A nanobody against the helices of a DUF305 protein

A glutamate sits on one of the helices of this target, a DUF305 domain-containing protein from Hyphomicrobiales, with an aspartate one turn away. Valines, glutamines and lysines surround this acidic pair, and a 113-residue nanobody is modelled against it. All the structures are computed, and every verdict on binding is a prediction from a modelled interface, not a measurement.

Target sequence: MKKIIAALCISCASIGYSAAQNVNQNIVDKAQGAASAVSQTLSASSTALDKVNESMMKNMSVKMSGNADVDFIKMMLAHHKGAVDMAEVELQYGKDPEARKLAETIISAQQKEITEMQDWLKKHDSQ

Starting nanobody: EVQLVESGGGVVQPGGSLRLSCVASRIDFPSYAMAWYRQTPGNQRDWLATILRIGQGIYADSVKGRFTVSRDNAKNTVYLQMNSLRPEDTALYYCRDADGKYWGQGTLVTVSS

Co-folded model of the target and the binder:
Amino acid sequence: MKKIIAALCISCASIGYSAAQNVNQNIVDKAQGAASAVSQTLSASSTALDKVNESMMKNMSVKMSGNADVDFIKMMLAHHKGAVDMAEVELQYGKDPEARKLAETIISAQQKEITEMQDWLKKHDSQ
Amino acid sequence: EVQLVESGGGVVQPGGSLRLSCVASRIDFPSYAMAWYRQTPGNQRDWLATILRIGQGIYADSVKGRFTVSRDNAKNTVYLQMNSLRPEDTALYYCRDADGKYWGQGTLVTVSS
Repeated sequence: MKKIIAALCISCASIGYSAAQNVNQNIVDKAQGAASAVSQTLSASSTALDKVNESMMKNMSVKMSGNADVDFIKMMLAHHKGAVDMAEVELQYGKDPEARKLAETIISAQQKEITEMQDWLKKHDSQ
Repeated sequence: EVQLVESGGGVVQPGGSLRLSCVASRIDFPSYAMAWYRQTPGNQRDWLATILRIGQGIYADSVKGRFTVSRDNAKNTVYLQMNSLRPEDTALYYCRDADGKYWGQGTLVTVSS
């Protein structure tokens, strides 16, 4: 499926390419230079991902109780909330279909696990 | 099942401000990112802003600097503060679960000169 879709997308690159390739090389170089300059500026998505990562790391720094089950669930709950927030950033800023599909899959699976971990904590942890 | 109720819409002059609210019920609100969209007649809903689970807002370029999204998890409420409103901001405003399953009924904002 993906390779067939990639093969179909090859035709997009060939439109007008054979006749003007050398004439347009300066335009391509300028476009690539502009994209590189933009990539050196921290984008809105990269800023958001960095802040989600910082918050996730803080929230994962729980005080250890000595109970492995409680400590695991509290740490994993914080990890999962950060992971699905990163996936939300991908869905709002990301354009690649495969990366976006991975983000959707991550949200679906891990949102269910967040619910399960919160329910477990209600049953097994007074706080 | 999940219920989302937007409010705070109304008529405002250009340059004015409005604060929209969205109250969520029957959902574990702190566990979800929440988003605001708007829609004009004949068009798709445009994403405006998302408030992440961690409390960080992310914004579409069209509203960055003018709109601020926030959440109050104790009240199961997401807010959209809209400043420097323009006639182009006239639309029906929706909140939803950012994961894309649940929509509110919408609240109308009219910016008239």

That pair is the target's Glu88 and Asp85. Numbering runs sequentially along each chain, without an antibody scheme. Every swap is made in the nanobody, and each mutant is compared with the parent sequence, meaning the best design up to that point.

We begin with L52W in CDR2, where the leucine rests against the target's Asp85 and Glu88. The substitution is predicted to reduce affinity sharply. The mutant has no reliable docked structure, so any explanation is tentative, but tryptophan may not fit the space that leucine fills.

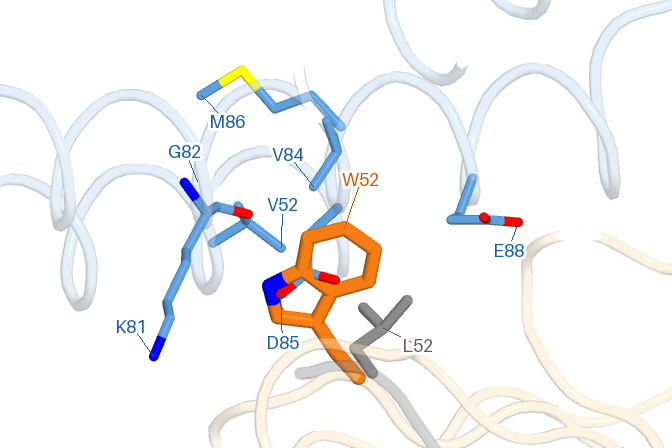
L52W laid onto the parent's pose near Val52, Asp85 and Glu88, with the old side chain gray, the new one orange and target residues blue. Only one of the repeated predictions is pictured each time, with dashes for its possible hydrogen bonds; the text goes by what most predictions agree on, which may be fewer bonds.

S31E changes a CDR1 serine that hydrogen bonds to the target's Gln118 and, through its backbone, to Gln111. This mutant is predicted to bind more loosely than the parent. The glutamate keeps the Gln118 bond and forms a salt bridge with the target's Lys81, but the Gln111 bond disappears, as does the salt bridge from the nanobody's Arg53 to Glu88. The new charge pair apparently costs more than it brings.

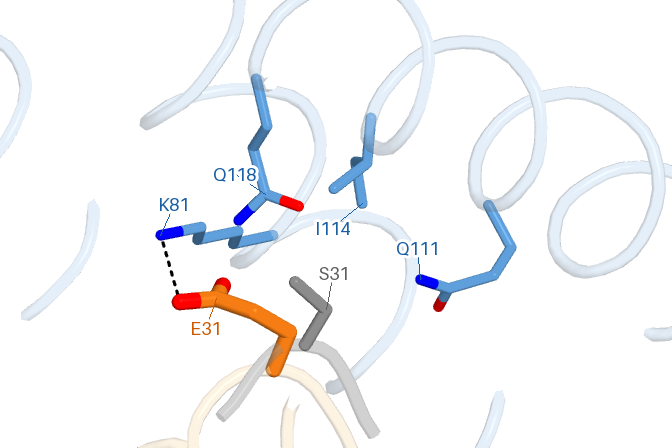
S31E beside the target's Lys81, Gln111 and Gln118.

L52F puts a phenyl ring in place of the leucine lying on the target's Asp85 and Glu88. Predicted binding strength shrinks a great deal, and no convincing complex emerges. Phenylalanine is hydrophobic too, so its flat, rigid shape may be the problem.

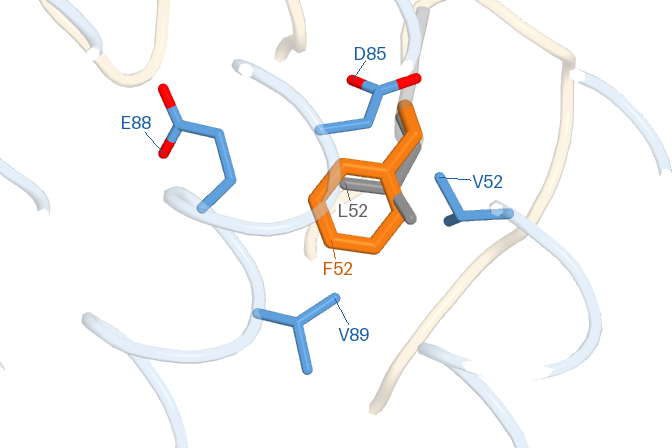
L52F laid onto the parent's pose by the target's Val52, Asp85, Glu88 and Val89.

I54N replaces a CDR2 isoleucine that touches the target's Val52 and Ser55 and makes a backbone hydrogen bond to Asp85. Given this swap, the mutant is expected to surpass the parent, and it becomes the new parent sequence. Asparagine gives up Val52 but keeps the other contacts, while the nanobody's Gln56 gains a hydrogen bond to the backbone of the target's Ala48. A polar residue may let the loop settle more comfortably here.

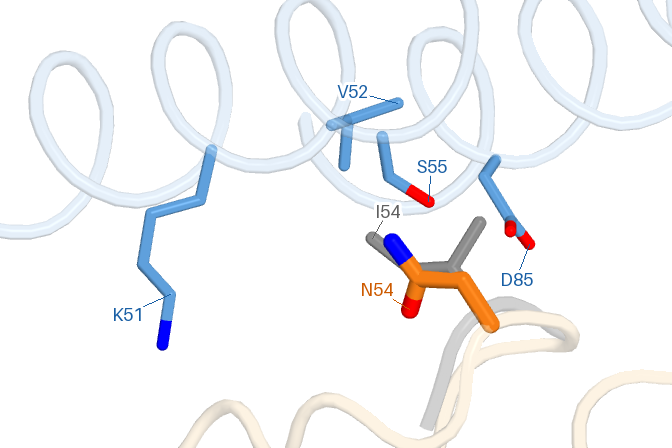
I54N among the target's Lys51, Val52, Ser55 and Asp85.

D28R reverses the charge of a CDR1 aspartate that only grazes the target's Gln118. The substitution is predicted to reduce affinity greatly, leaving no trustworthy pose. So faint a contact does not explain such a loss.

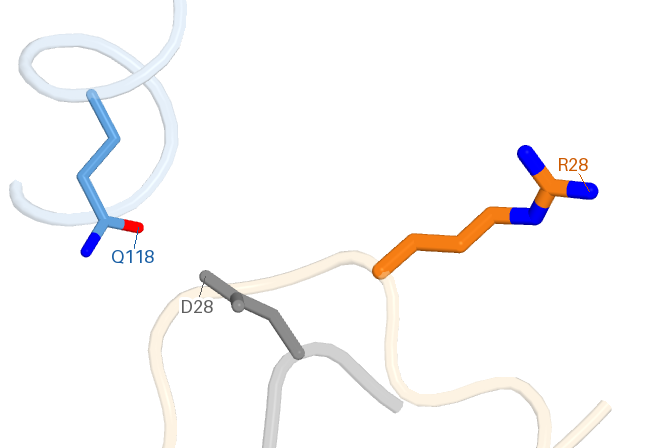
D28R laid onto the parent's pose near the target's Gln118.

A33F enlarges a CDR1 alanine that sits against the target's Glu88. The mutant is predicted to be far looser than the parent, and it cannot be placed with confidence. The ring may lack room among its present neighbours.

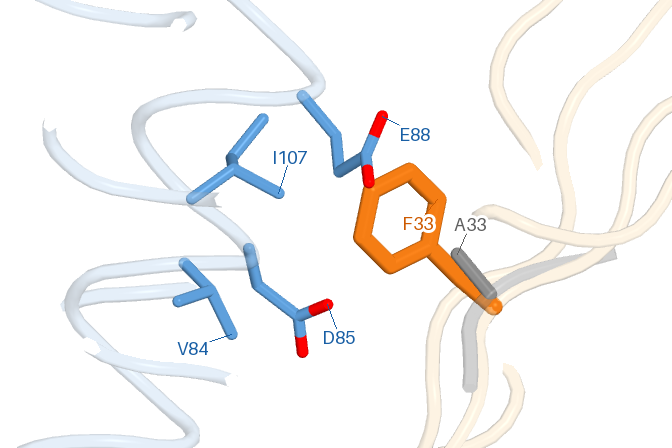
A33F laid onto the parent's pose by the target's Val84, Glu88 and Ile107.

L52M trades the leucine on the target's Asp85 and Glu88 for an unbranched side chain of similar size. Computed binding strength falls steeply, with no dependable structure to inspect. Similar volume and hydrophobicity seem insufficient, which suggests that leucine's branching matters.

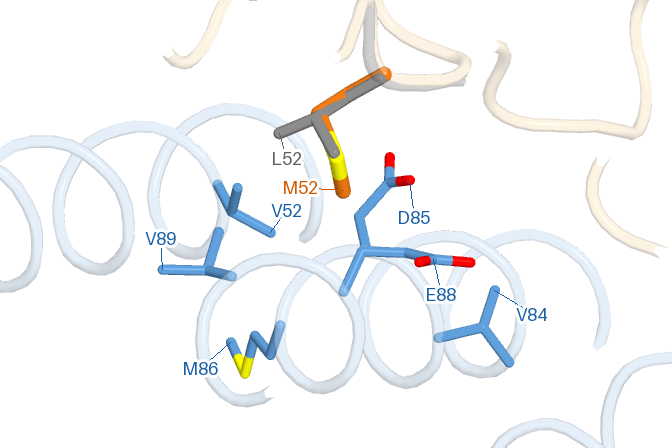
L52M laid onto the parent's pose near the target's Val52, Asp85, Glu88 and Val89.

L52F comes up again, now alongside Asn54, replacing the same leucine over the target's acidic pair. The mutant is expected to fall far short of the parent. Its docking is again uncertain, so the change at position 54 does not seem to make room for the ring.

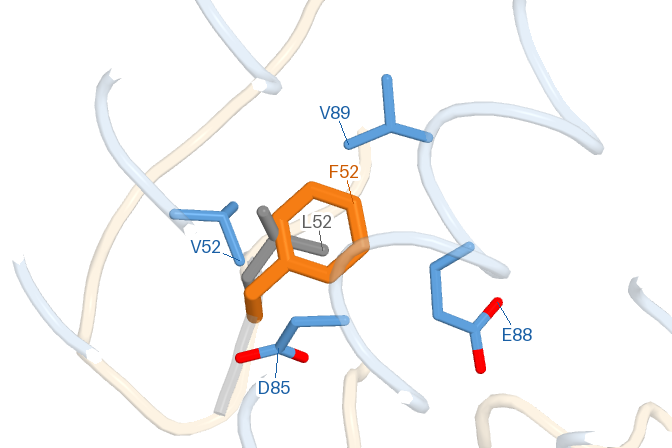
L52F laid onto the Asn54 parent's pose by the target's Val52, Asp85, Glu88 and Val89.

R53Y alters a well-connected CDR2 residue. The arginine lies on the target's Val84 and Asp85, forms salt bridges with Asp85 and Glu88, and hydrogen bonds to Gln111 and, by its backbone, to Asp85. The substitution is predicted to reduce affinity severely. Tyrosine loses the salt bridges but keeps the hydrogen bonds and reaches the target's Lys81 and Ile114, while the nanobody's Gln56 leans on Ala48. These contacts do not readily account for the drop, though the ring may be an awkward fit.

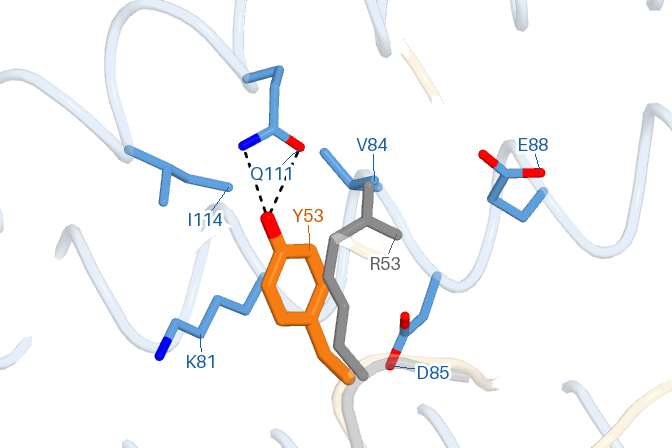
R53Y with the target's Lys81, Val84, Asp85, Glu88, Gln111 and Ile114.

R53I gives the same arginine's place, with its salt bridges to the target's Asp85 and Glu88, to a short branched hydrocarbon. This mutant is predicted to bind more tightly and takes over as the parent sequence. Isoleucine nestles against the target's Lys81, Val84 and Asp85 and retains the backbone bond, although the salt bridges and the Gln111 bond are gone. Exposed charge pairs often add little because they compete with water, and compact packing may be worth more here.

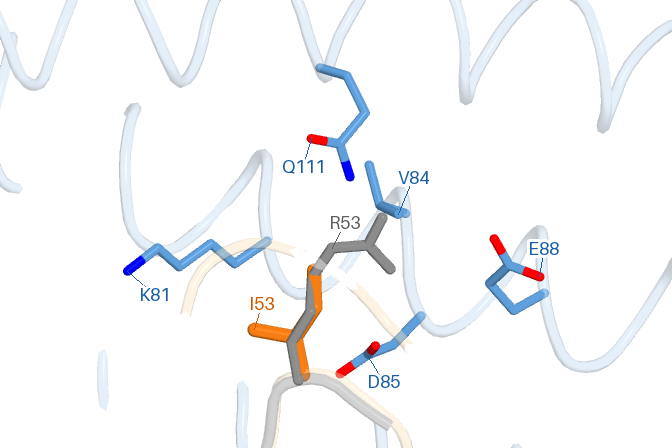
R53I with the target's Lys81, Val84, Asp85, Glu88 and Gln111.

T50Y changes a CDR2 threonine that just brushes the target's Gln92. Modelled binding strength shrinks drastically. The tyrosine presses on the target's Glu88, and the nanobody's Tyr59 loses its backbone hydrogen bond to the target's Tyr93. The added bulk plausibly props that edge of the interface open.

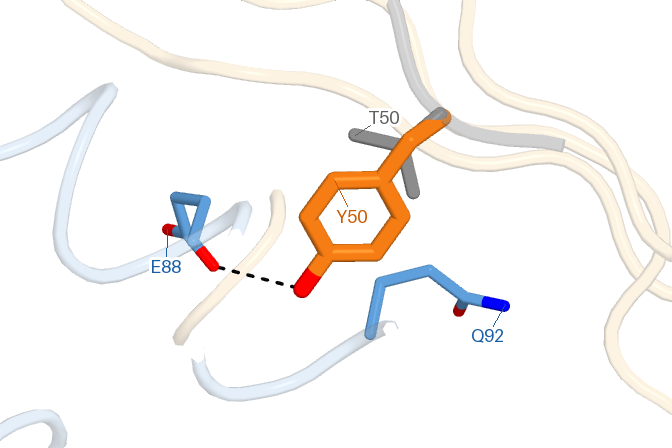
T50Y near the target's Glu88 and Gln92.

L52F is tried in the parent carrying Ile53 and Asn54, again removing the leucine that covers the target's acidic pair. The mutant is expected to trail the parent by a wide margin. This time there is a structure to read: the ring touches the target's Val52 and Val89 as well as Asp85 and Glu88. However, the nanobody's Ile58 leaves Val89 and its Tyr59 loses the bond to Tyr93, so the ring seems to gain contacts by displacing its neighbours.

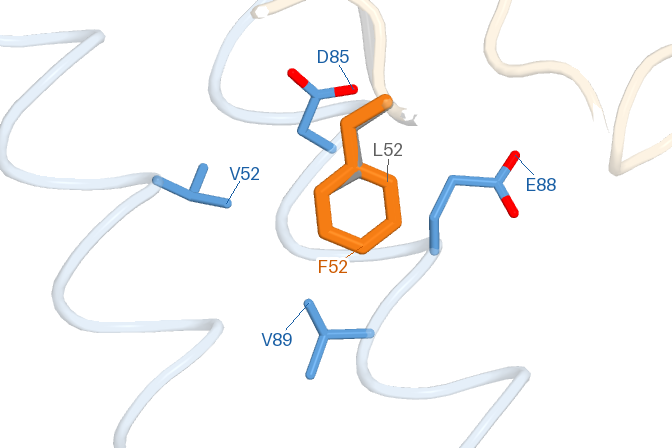
L52F against the target's Val52, Asp85, Glu88 and Val89.

A98G removes the methyl group of a CDR3 alanine in marginal contact with the target's Glu88. The substitution is predicted to be neutral for affinity and is not kept. Glycine skims the target's Glu88 and Ile107, and the nanobody's Tyr32 picks up a hydrogen bond to Gln111. The methyl group probably contributes little.

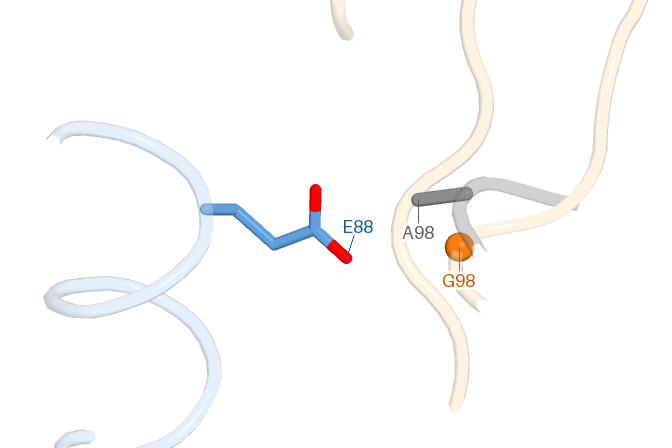
A98G beside the target's Glu88.

Y32K replaces the CDR1 tyrosine that lies against the target's Gln111. The mutant is predicted to be on par with the parent, which stays in place. Lysine both rests on Gln111 and hydrogen bonds to it, so a long aliphatic chain can apparently stand in for the ring.

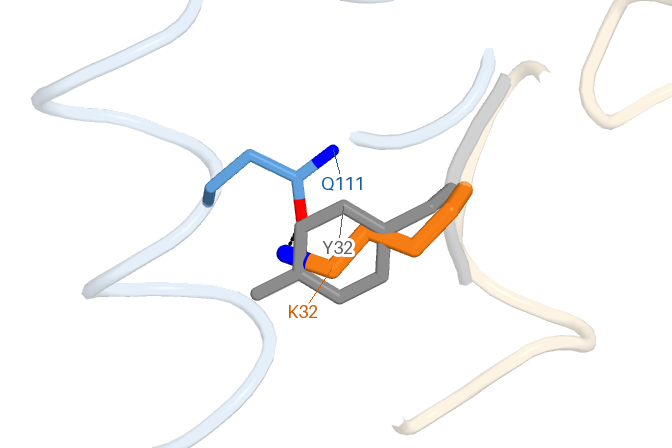
Y32K beside the target's Gln111.

Y32N swaps that same tyrosine on the target's Gln111 for a short amide. Predicted binding strength drops heavily, and no credible pose is found. Taken with the lysine result, this suggests that the position needs enough length to lie along Gln111.

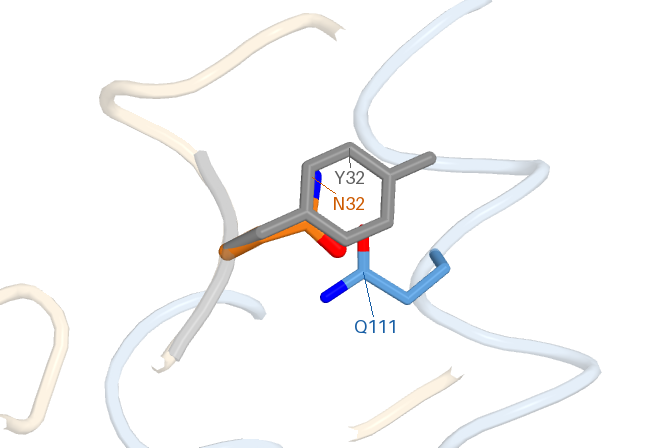
Y32N laid onto the parent's pose near the target's Gln111.

L52S puts a small polar residue where leucine meets the target's Asp85 and Glu88. Given this swap, the mutant is expected to fall well below the parent, and its placement is unresolved. Serine could hydrogen bond to an acid in principle, but it probably leaves a gap where leucine fits snugly.

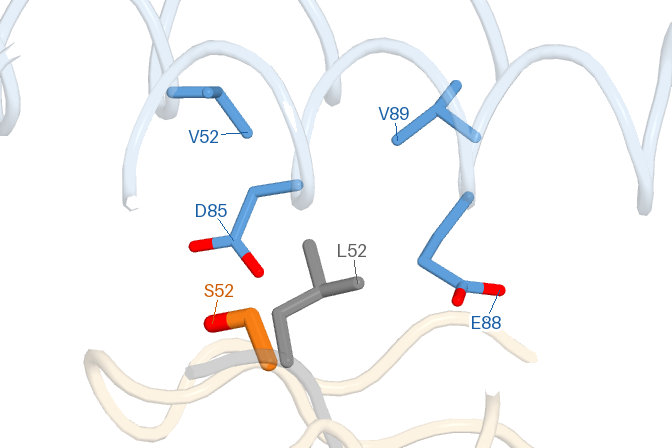
L52S laid onto the parent's pose by the target's Val52, Asp85, Glu88 and Val89.

Y59F removes the hydroxyl from the CDR2 tyrosine whose backbone bonds to the target's Tyr93. The substitution is predicted to leave affinity about unchanged, and it is not carried forward. Phenylalanine makes only glancing contact with Tyr93. Neither the hydroxyl nor that bond seems essential by itself, so the bond's loss with T50Y and L52F may be a symptom of a wider shift.

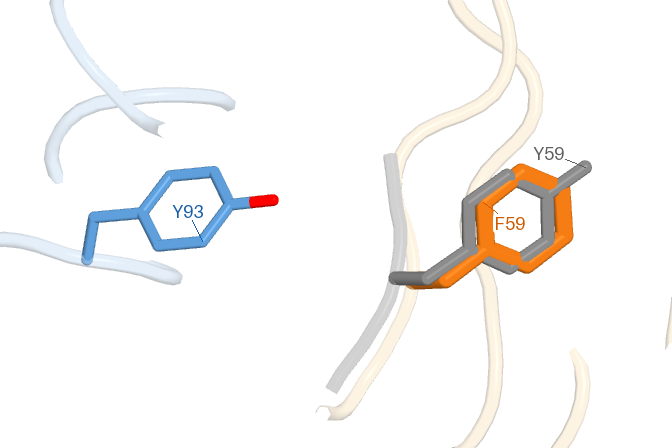
Y59F beside the target's Tyr93.

A33F returns, replacing the alanine on the target's Glu88 in a parent that now has Ile53. The mutant is predicted to be tighter than the parent and becomes the parent sequence. The ring spreads across the target's Val84, Glu88 and Ile107. The nanobody's Thr50 now touches and hydrogen bonds to Glu88, while its Gln56 loses the bond to Ala48. R53I is the only sequence difference from the earlier attempt, so removing the long arginine, which also reached Val84 and Glu88, may have freed space for the ring.

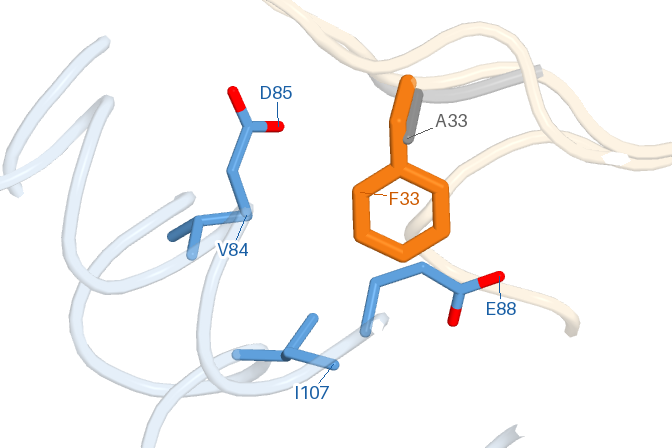
A33F against the target's Val84, Asp85, Glu88 and Ile107.

I53E introduces an acid where isoleucine sits on the target's Lys81, Val84 and Asp85. Computed binding strength shrinks dramatically, and there is no reliable complex. Although Lys81 offers a possible partner, repulsion from Asp85 and Glu88 and the loss of hydrophobic packing probably dominate.

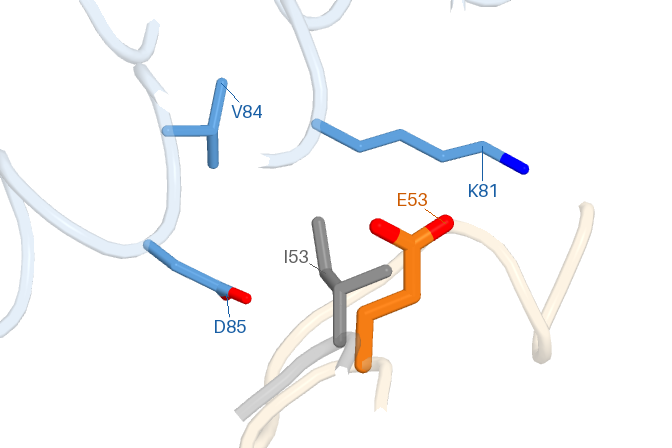
I53E laid onto the parent's pose by the target's Lys81, Val84 and Asp85.

The best design overall carries I54N, R53I and A33F. It has a confidently modelled interface and is predicted to bind far better than the starting nanobody.

Final nanobody: EVQLVESGGGVVQPGGSLRLSCVASRIDFPSYFMAWYRQTPGNQRDWLATILINGQGIYADSVKGRFTVSRDNAKNTVYLQMNSLRPEDTALYYCRDADGKYWGQGTLVTVSS

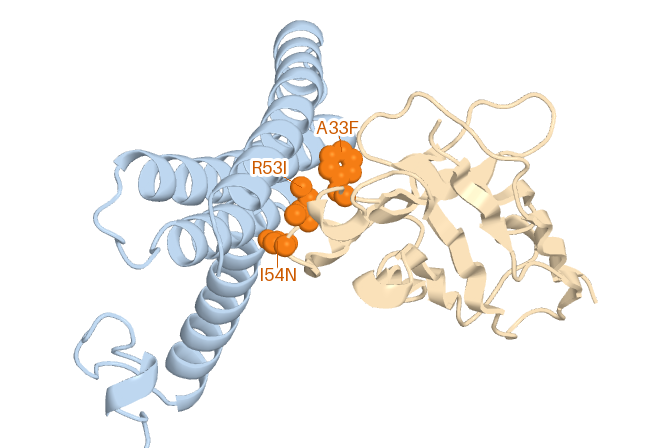
The final complex, with the target pale blue, the nanobody pale orange and the side chains that differ from the start as orange spheres.

For this target, the predictions favor well-fitted hydrophobic side chains around Val84, Asp85 and Glu88, even over salt bridges to the acids. On the nanobody, that means leucine at 52, isoleucine at 53 and phenylalanine at 33, with the ring favored alongside Ile53 but not Arg53. They also favor asparagine at 54, whose backbone bonds to Asp85, and threonine at 50, which bonds to Glu88.

At one edge, the nanobody's Asp28 and Ser31 hydrogen bond to the target's Gln118, Ser31 also holds Gln111, and position 32 suits a long side chain such as tyrosine or lysine. At the other, the nanobody's Tyr37, Trp47, Ile58 and Tyr59 meet the patch formed by the target's Val89, Gln92 and Tyr93. Small trims at 59 and 98 appear tolerated.

The predictions argue against every tested replacement for Leu52, tyrosine at 50 or 53, glutamate at 31 or 53, arginine at 28 and asparagine at 32. They favor a side chain that fits among its neighbours over one that simply touches more of the target.